Mutating a nanobody against an HPt domain-containing protein

The target is a protein from Desulfovibrionaceae that contains a histidine phosphotransfer (HPt) domain. The site is mostly helical, with a few loop residues, and presents a mixture of nonpolar, polar and charged side chains.

Target sequence: MLRDISRRYFADEFELNEPDVEELIQEALTTLAKGIEKLEQCFDQGHEAAELKEIAHALKGNLLNMGLPDQAQKALDVEDELEQDRELARSHFLALKRELENF

Starting nanobody sequence: QVQLVESGGGLVQAGGSLRLSCAASGFLLDYGITAWYRQAPGKEREWVAAIAKFAGFIRYADSVKGRFTISRDNAKNTVYLQMNSLKPEDTAVYYCNVRRLTLSGEIEEYWGQGTQVTVSA

Here is the predicted structure of the unmutated complex.
């Protein structure tokens, strides 16, 4: 479902027939997976909120680039929550991670 | 508040080179797709090249492949178009374009004012 949304976004909004839309999706997924892994590691290692926010901000941008504004909003929520409630931010991040694993 | 400013155009002889710059202010070029378009007098605007950060995505129109190279400098918030082996048919106003999705699901699109490239025989 998310994959179909992203595929349609790339196909509809950009006049870019080459390279293959599927190749573009695979590159975007690789970048997204690295960002998710890094944020999880930094949460687990107790990194400072400022660093966690930078990674969450990058995830938001990556998700927007993939045509996934609902998921990008969830990444922004994580970014904003880090200043207020780190454990809530982590919980919402893990929920977002699970949602994206079903891509 | 968002501005795109192109620079680097000019007059050059056929076979020469120019490098165009597109500097962004009021937002970061860290997401979205940046593209170059060109428009010759009396013709429709045509797509030339595009770059997207998230995927390492770079694509060129067939008419410029092998001659033009698009690149990005994140520290300067600037996208470049290196134009080599220029031909008179490359003469046009070159425009920088950025498209990006907002959190509300809308597409934002921004254009620069353009920079003139003139290639003499």
């Amino acid at each position: 479902m998310l994959r179909d949304i992203s595929r349609r976004y790339f196909a509809d909004e950009f006049e870019l027939n080459e390279p293959d839309v599927e190749e573009l999706i695979q590159e975007a997924l690789t970048t997204l997976a690295k960002g998710i892994e890094k944020l999880e590691q930094c949460f687990d290692q107790g990194h400072e909120a400022a660093e966690l926010k930078e990674i969450a901000h990058a995830l938001k941008g990556n998700l927007l680039n993939m045509g996934l504004p609902d998921q990008a909003q969830k990444a922004l929520d994580v970014e904003d929550e880090l200043e207020q409630d780190r454990e809530l931010a982590r919980s919402h991040f893990l929920a977002l991670k699970r949602e994206l694993e079903n891509f | 508040q968002v501005q795109l400013v192109e620079s680097g155009g000019g007059l050059v002889q056929a076979g020469g080179s120019l490098r165009l710059s597109c500097a962004a202010s009021g937002f970061l070029l860290d997401y979205g797709i940046t593209a170059w378009y060109r428009q010759a007098p009396g013709k429709e605007r045509e797509w030339v090249a595009a770059i997207a950060k998230f995927a390492g995505f770079i694509r060129y129109a067939d008419s410029v492949k092998g001659r033009f190279t698009i690149s990005r400098d994140n520290a300067k918030n600037t996208v470049y178009l290196q134009m080599n082996s220029l031909k008179p048919e490359d003469t046009a106003v070159y425009y920088c374009n950025v498209r990006r999705l907002t959190l509300s699901g809308e597409i934002e699109e921004y254009w620069g004012q353009g920079t003139q490239v003139t290639v003499s025989a």

Every structure and every effect on binding described here comes from computation, with no measurement behind it. Each chain is numbered sequentially, without an antibody numbering scheme, and residues belong to the nanobody unless assigned to the target. Each variant is made from and compared with the parent sequence, the best design so far, and its mutations are carried forward only if it improves on that parent.

F54G removes a CDR2 ring that lies against target Phe10, Leu24, Ala28 and Asn65, at a position whose backbone hydrogen-bonds to target Thr31. The variant's predicted affinity stays about level with the parent's. Those contacts disappear, but Gly54 makes a backbone hydrogen bond to target Asn62, which may partly compensate.

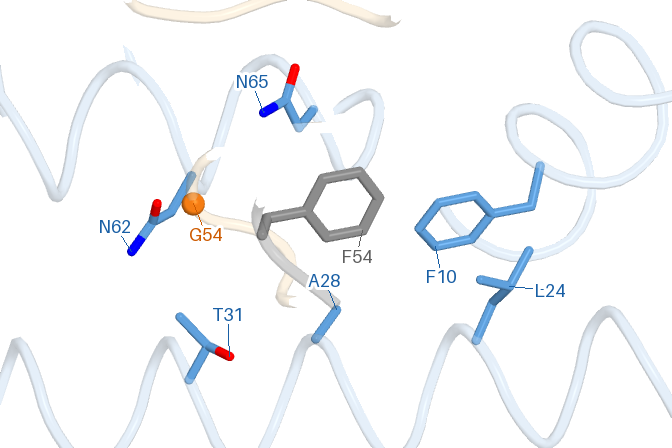
F54G is shown with target Phe10, Leu24, Asn62 and Asn65, with the old side chain gray, the new residue orange and the target blue. Here and below, any dashes link polar atoms that lie close in one sampled model; the text goes by what most predictions agree on, which may be fewer bonds.

A52I enlarges a CDR2 alanine that has no lasting contact with the target. The computed effect on binding is positive, and the mutation is kept. Ile52 reaches target Phe14, Leu24 and Asn65, probably filling a largely nonpolar space that a methyl group leaves empty.

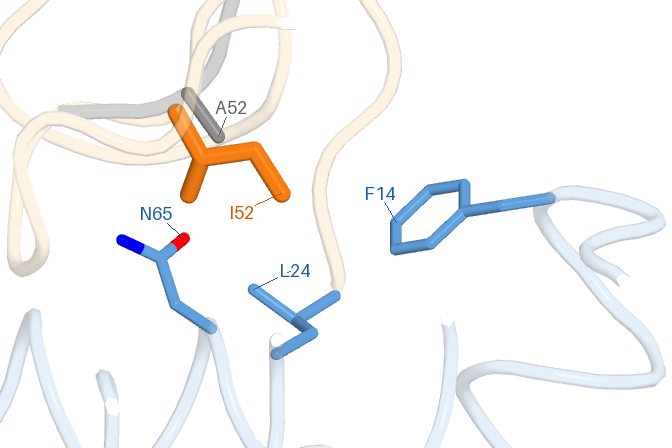
A52I is shown with target Phe14, Leu24 and Asn65.

F57Y adds a hydroxyl to a CDR2 ring resting on target Glu23 and Leu24. The modelled interaction is essentially preserved. Tyr57 keeps target Leu24 and exchanges target Glu23 for Glu27, suggesting that either aromatic ring can cover this surface.

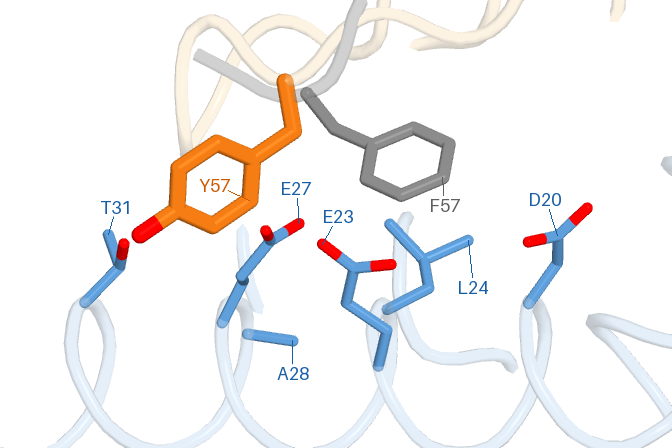
F57Y is shown with target Glu23, Leu24 and Glu27.

D30A+L103E changes Asp30 in CDR1, which grazes target His57, and Leu103 in CDR3, which sits against target Leu64, Ala72 and Gln73. Predicted affinity goes down sharply. Ala30 only brushes target Asn65, while Glu103 forms a salt bridge with target Lys60 but leaves target Ala72 and Gln73. The bridge may not repay the cost of burying a charge, although either mutation could be responsible.

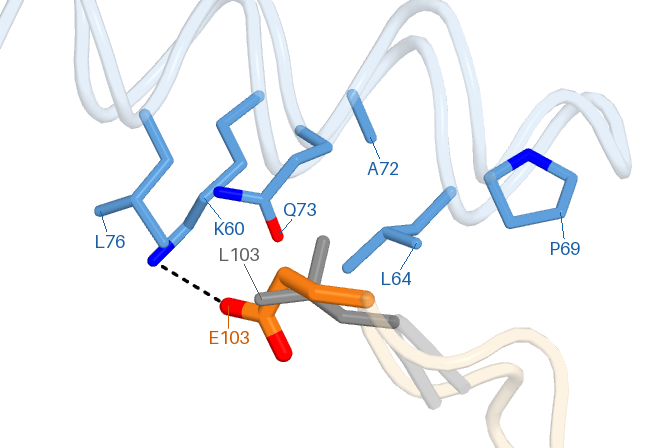
L103E is shown with target Lys60, Leu64, Ala72 and Gln73.

F57E puts a carboxylate in place of the ring on target Glu23 and Leu24. The computed interaction loses much of its strength. The placement of Glu57 is too uncertain to assign contacts, but lost nonpolar cover and repulsion from this acidic stretch are plausible causes.

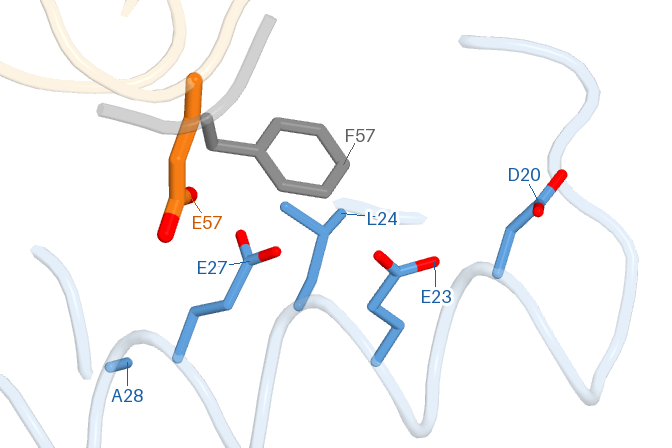
F57E is shown with target Asp20, Glu23, Leu24 and Glu27.

R99K replaces a CDR3 arginine that forms a salt bridge with target Glu13 and hydrogen-bonds to its backbone. Affinity is expected to stay near that of the parent sequence. Lys99, also a long cation, reproduces both interactions.

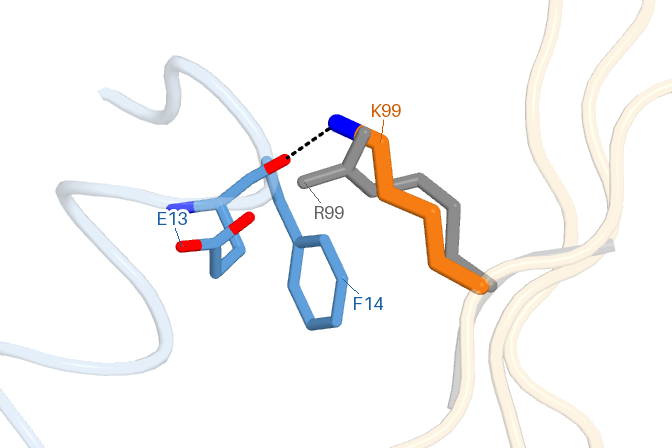
R99K is shown with target Glu13 and Phe14.

I33L+K53I alters Ile33 in CDR1, which touches target Phe14, and Lys53 in CDR2, which has no stable partner. The predicted effect on binding is positive, and both mutations enter the parent sequence. Leu33 retains its contact, the Ile53 backbone hydrogen-bonds to target Asn65, and Phe54 shifts from target Ala28 and Thr31 to target Ala58 and Gly61. A reseated CDR2 may explain the gain, which cannot be assigned to either mutation alone.

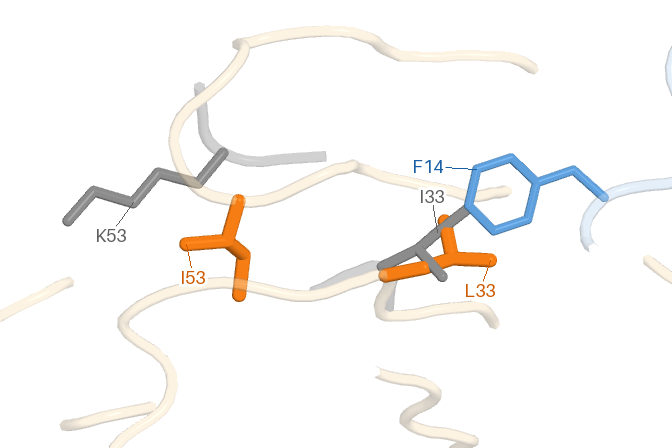
I33L+K53I is shown with target Phe14.

F57L+L101I+L103F changes three nonpolar residues: Phe57 on target Leu16, Glu23 and Leu24; Leu101, in CDR3, on target Tyr9, Gly67 and Pro69; and Leu103 on target Leu64, Ala72 and Gln73. The modelled interaction is weakened. Leu57 trades target Leu16 and Glu23 for Glu27, Ile101 adds target Leu64, and Phe103 adds target Lys60 and Leu76. Wider contact need not mean a better fit, and the responsible mutation is unresolved.

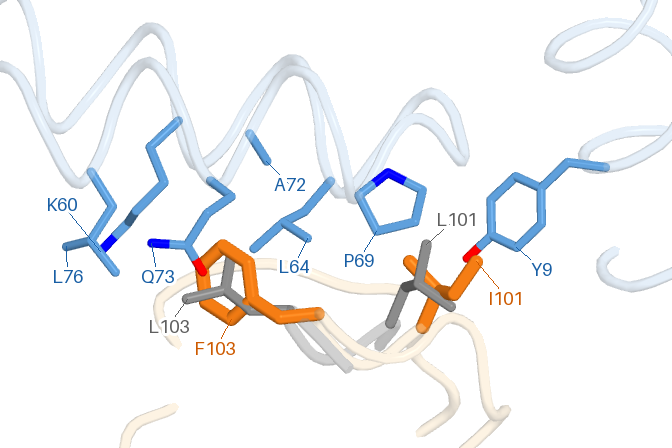
L101I+L103F is shown with target Tyr9, Lys60, Leu64, Pro69 and Leu76.

R99W substitutes an aromatic ring for the arginine paired with target Glu13. Predicted affinity holds steady. Trp99 lies against target Glu13 and Phe14, so either this packing offsets the lost salt bridge or the bridge contributes little.

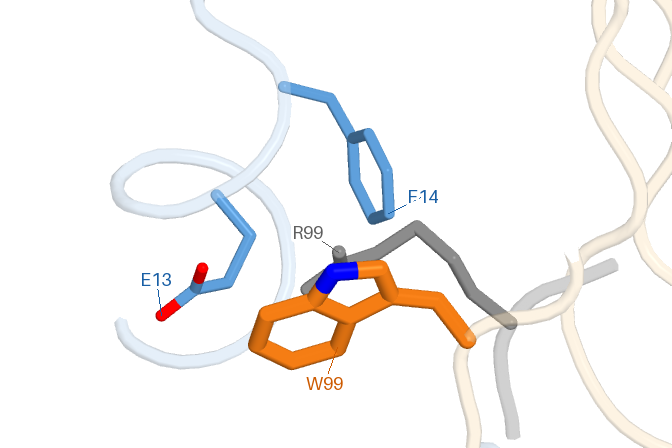
R99W is shown with target Glu13 and Phe14.

F54G is made again, with the ring now against target Ala58, Gly61 and Asn62. The computed interaction gains strength, and the mutation is retained. Gly54 only skims target Thr31, Asn62 and Asn65, so its contacts do not explain the gain. The contrast with the earlier F54G suggests that the intervening mutations at positions 33, 52 and 53 have changed what the loop accommodates.

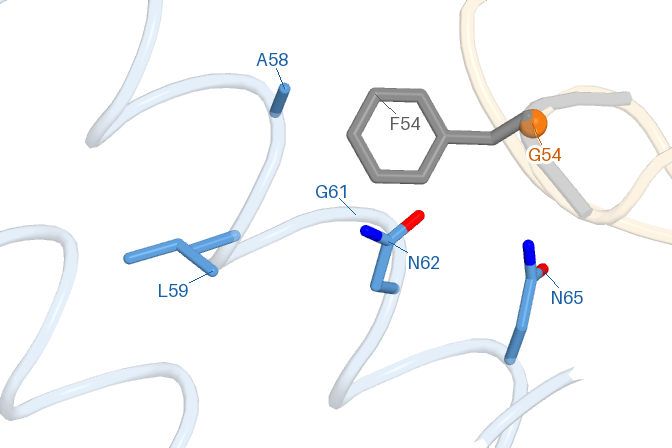
F54G is shown with target Ala58, Gly61, Asn62 and Asn65.

D30F replaces an aspartate that now hydrogen-bonds to target His57. Predicted affinity sinks far below that of the parent sequence. Phe30 scarcely reaches target Asn65, Tyr31 moves from target Leu64 to target His57, and Gly32 loses its backbone hydrogen bond to target Asn65. Asp30 therefore appears to help position CDR1.

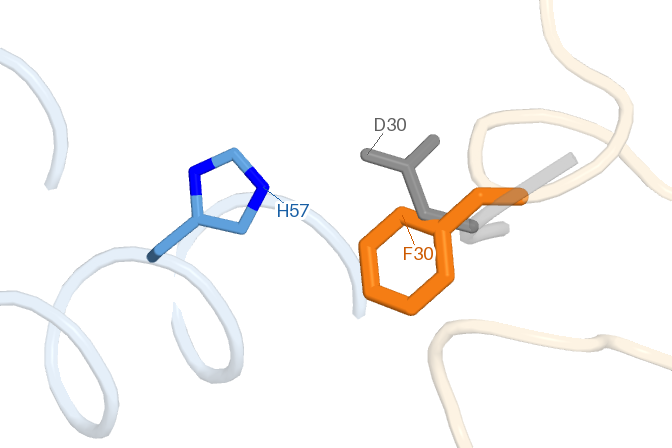
D30F is shown with target His57.

G56N adds a side chain to a CDR2 glycine in marginal contact with target Glu27. The computed effect on binding is neutral. Asn56 remains just as peripheral, which probably explains the tolerance.

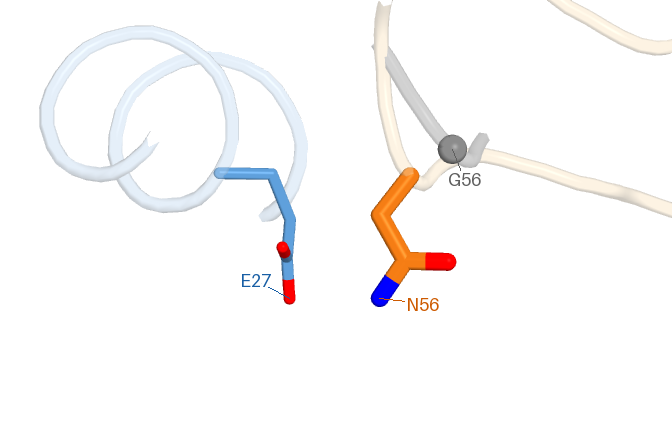
G56N is shown with target Glu27.

A55V+G56N+L103V combines that mutation with changes to Ala55 in CDR2, which brushes target Glu27, Thr31 and Asn65, and Leu103, still on target Leu64, Ala72 and Gln73. The modelled interaction is strengthened, and all three mutations are carried forward. Val55 settles against target Leu24 and Glu27, Val103 adds target Lys60 and Leu76, and Asn56 stays peripheral. Since G56N alone is neutral, improved packing by one or both valines is the likelier cause.

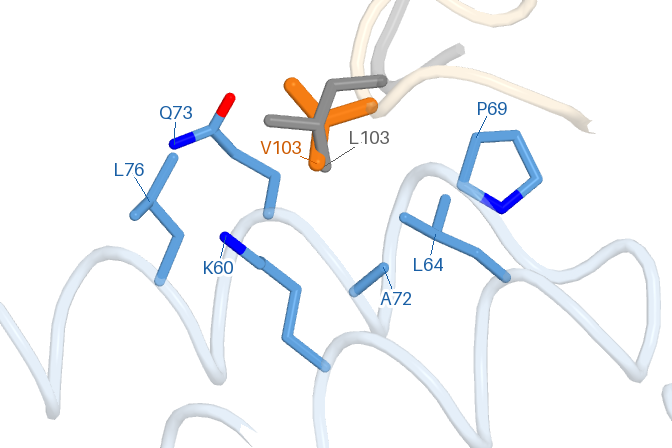
L103V is shown with target Lys60, Leu64, Ala72, Gln73 and Leu76.

I52L moves the branch point of the side chain against target Phe14, Leu24 and Asn65. Predicted affinity holds steady. Leu52 meets the same residues, suggesting that nonpolar volume matters more here than exact shape.

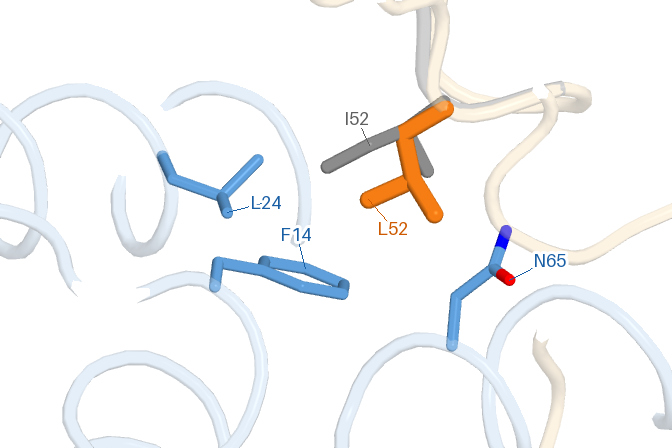
I52L is shown with target Phe14, Leu24 and Asn65.

R99E reverses the charge of an arginine that now hydrogen-bonds to the backbone of target Glu13. The computed interaction roughly keeps the strength of the parent's. Glu99 loses that bond and brings a like charge near target Glu13, so this position probably contributes little.

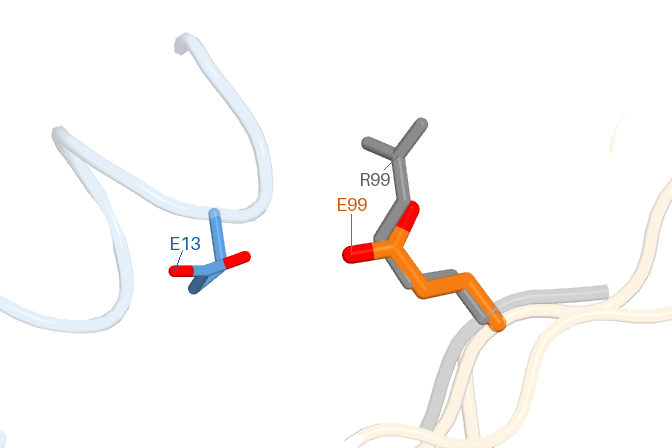
R99E is shown with target Glu13.

Y31F+L33F+L101E alters Tyr31, in CDR1, on target Gly61 and Leu64; Leu33 on target Phe14; and Leu101 on target Tyr9, Leu64, Gly67 and Pro69. Affinity is predicted to sink below that of the parent sequence. Both phenylalanines keep the existing contacts, and Phe31 adds target Asn65, whereas Glu101 loses target Leu64 and Gly67. A charge on this nonpolar patch is the likeliest cause, though no variant isolates it.

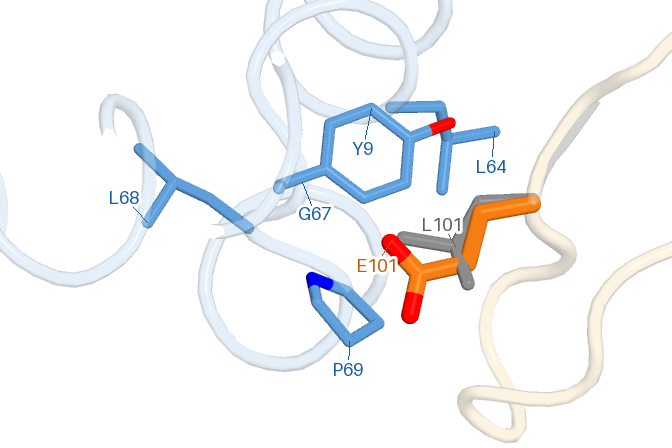
L101E is shown with target Tyr9, Leu64, Gly67 and Pro69.

R59T shortens a CDR2 residue that forms salt bridges with target Asp20 and Glu23. The predicted effect on binding is neutral. Thr59 hydrogen-bonds to target Asp20, while Tyr37 and Arg99 gain polar contacts with target Glu15, perhaps making up for the lost bridges.

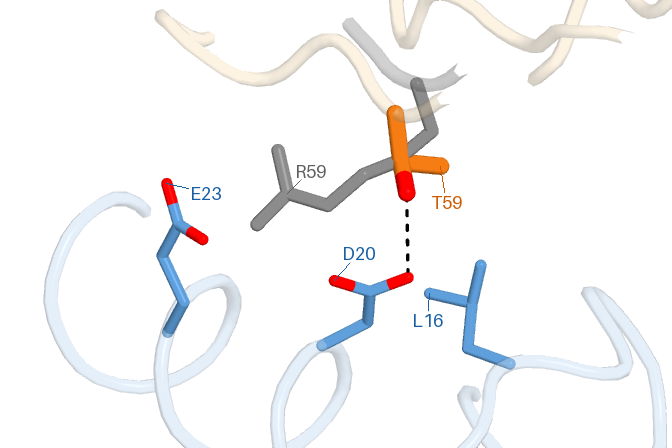
R59T is shown with target Leu16, Asp20 and Glu23.

The best design overall carries I33L+A52I+K53I+F54G+A55V+G56N+L103V. Its interface is modelled with confidence, and it is predicted to bind far better than the starting nanobody.

Final sequence: QVQLVESGGGLVQAGGSLRLSCAASGFLLDYGLTAWYRQAPGKEREWVAAIIIGVNFIRYADSVKGRFTISRDNAKNTVYLQMNSLKPEDTAVYYCNVRRLTVSGEIEEYWGQGTQVTVSA

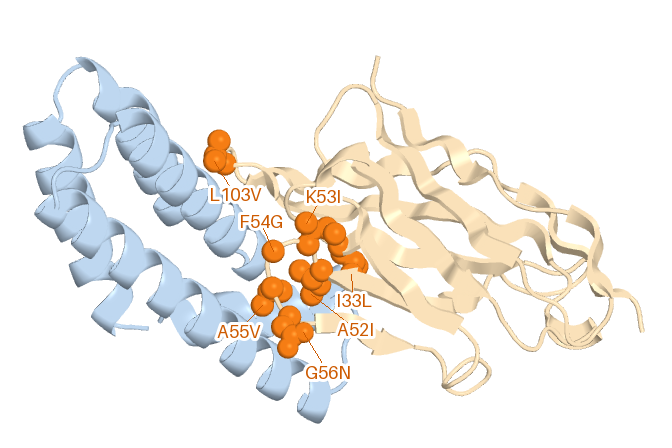
The final complex is shown with the target pale blue, the nanobody pale orange and the side chains that differ from the start as orange spheres.

The predictions favor a binder that covers the target's nonpolar patches. Around target Phe14 and Leu24, they favor isoleucine or leucine at position 52 and an aromatic ring at 57, accompanied in the best design by Leu33 and Val55. Around target Leu64, they favor Tyr31 with the aliphatic Leu101 and Val103, although these positions, like 33 and 55, are varied only in combination. The preferred polar anchors are Asp30 on target His57 and the backbones of residues 32 and 53 on target Asn65. Glycine is favored at 54 only once the surrounding sequence has changed, while positions 56, 59 and 99 tolerate the substitutions tried. The predictions argue against an acid at 57 and a bulky ring at 30 and, less directly, against acids at 101 or 103 and an aromatic ring at 103.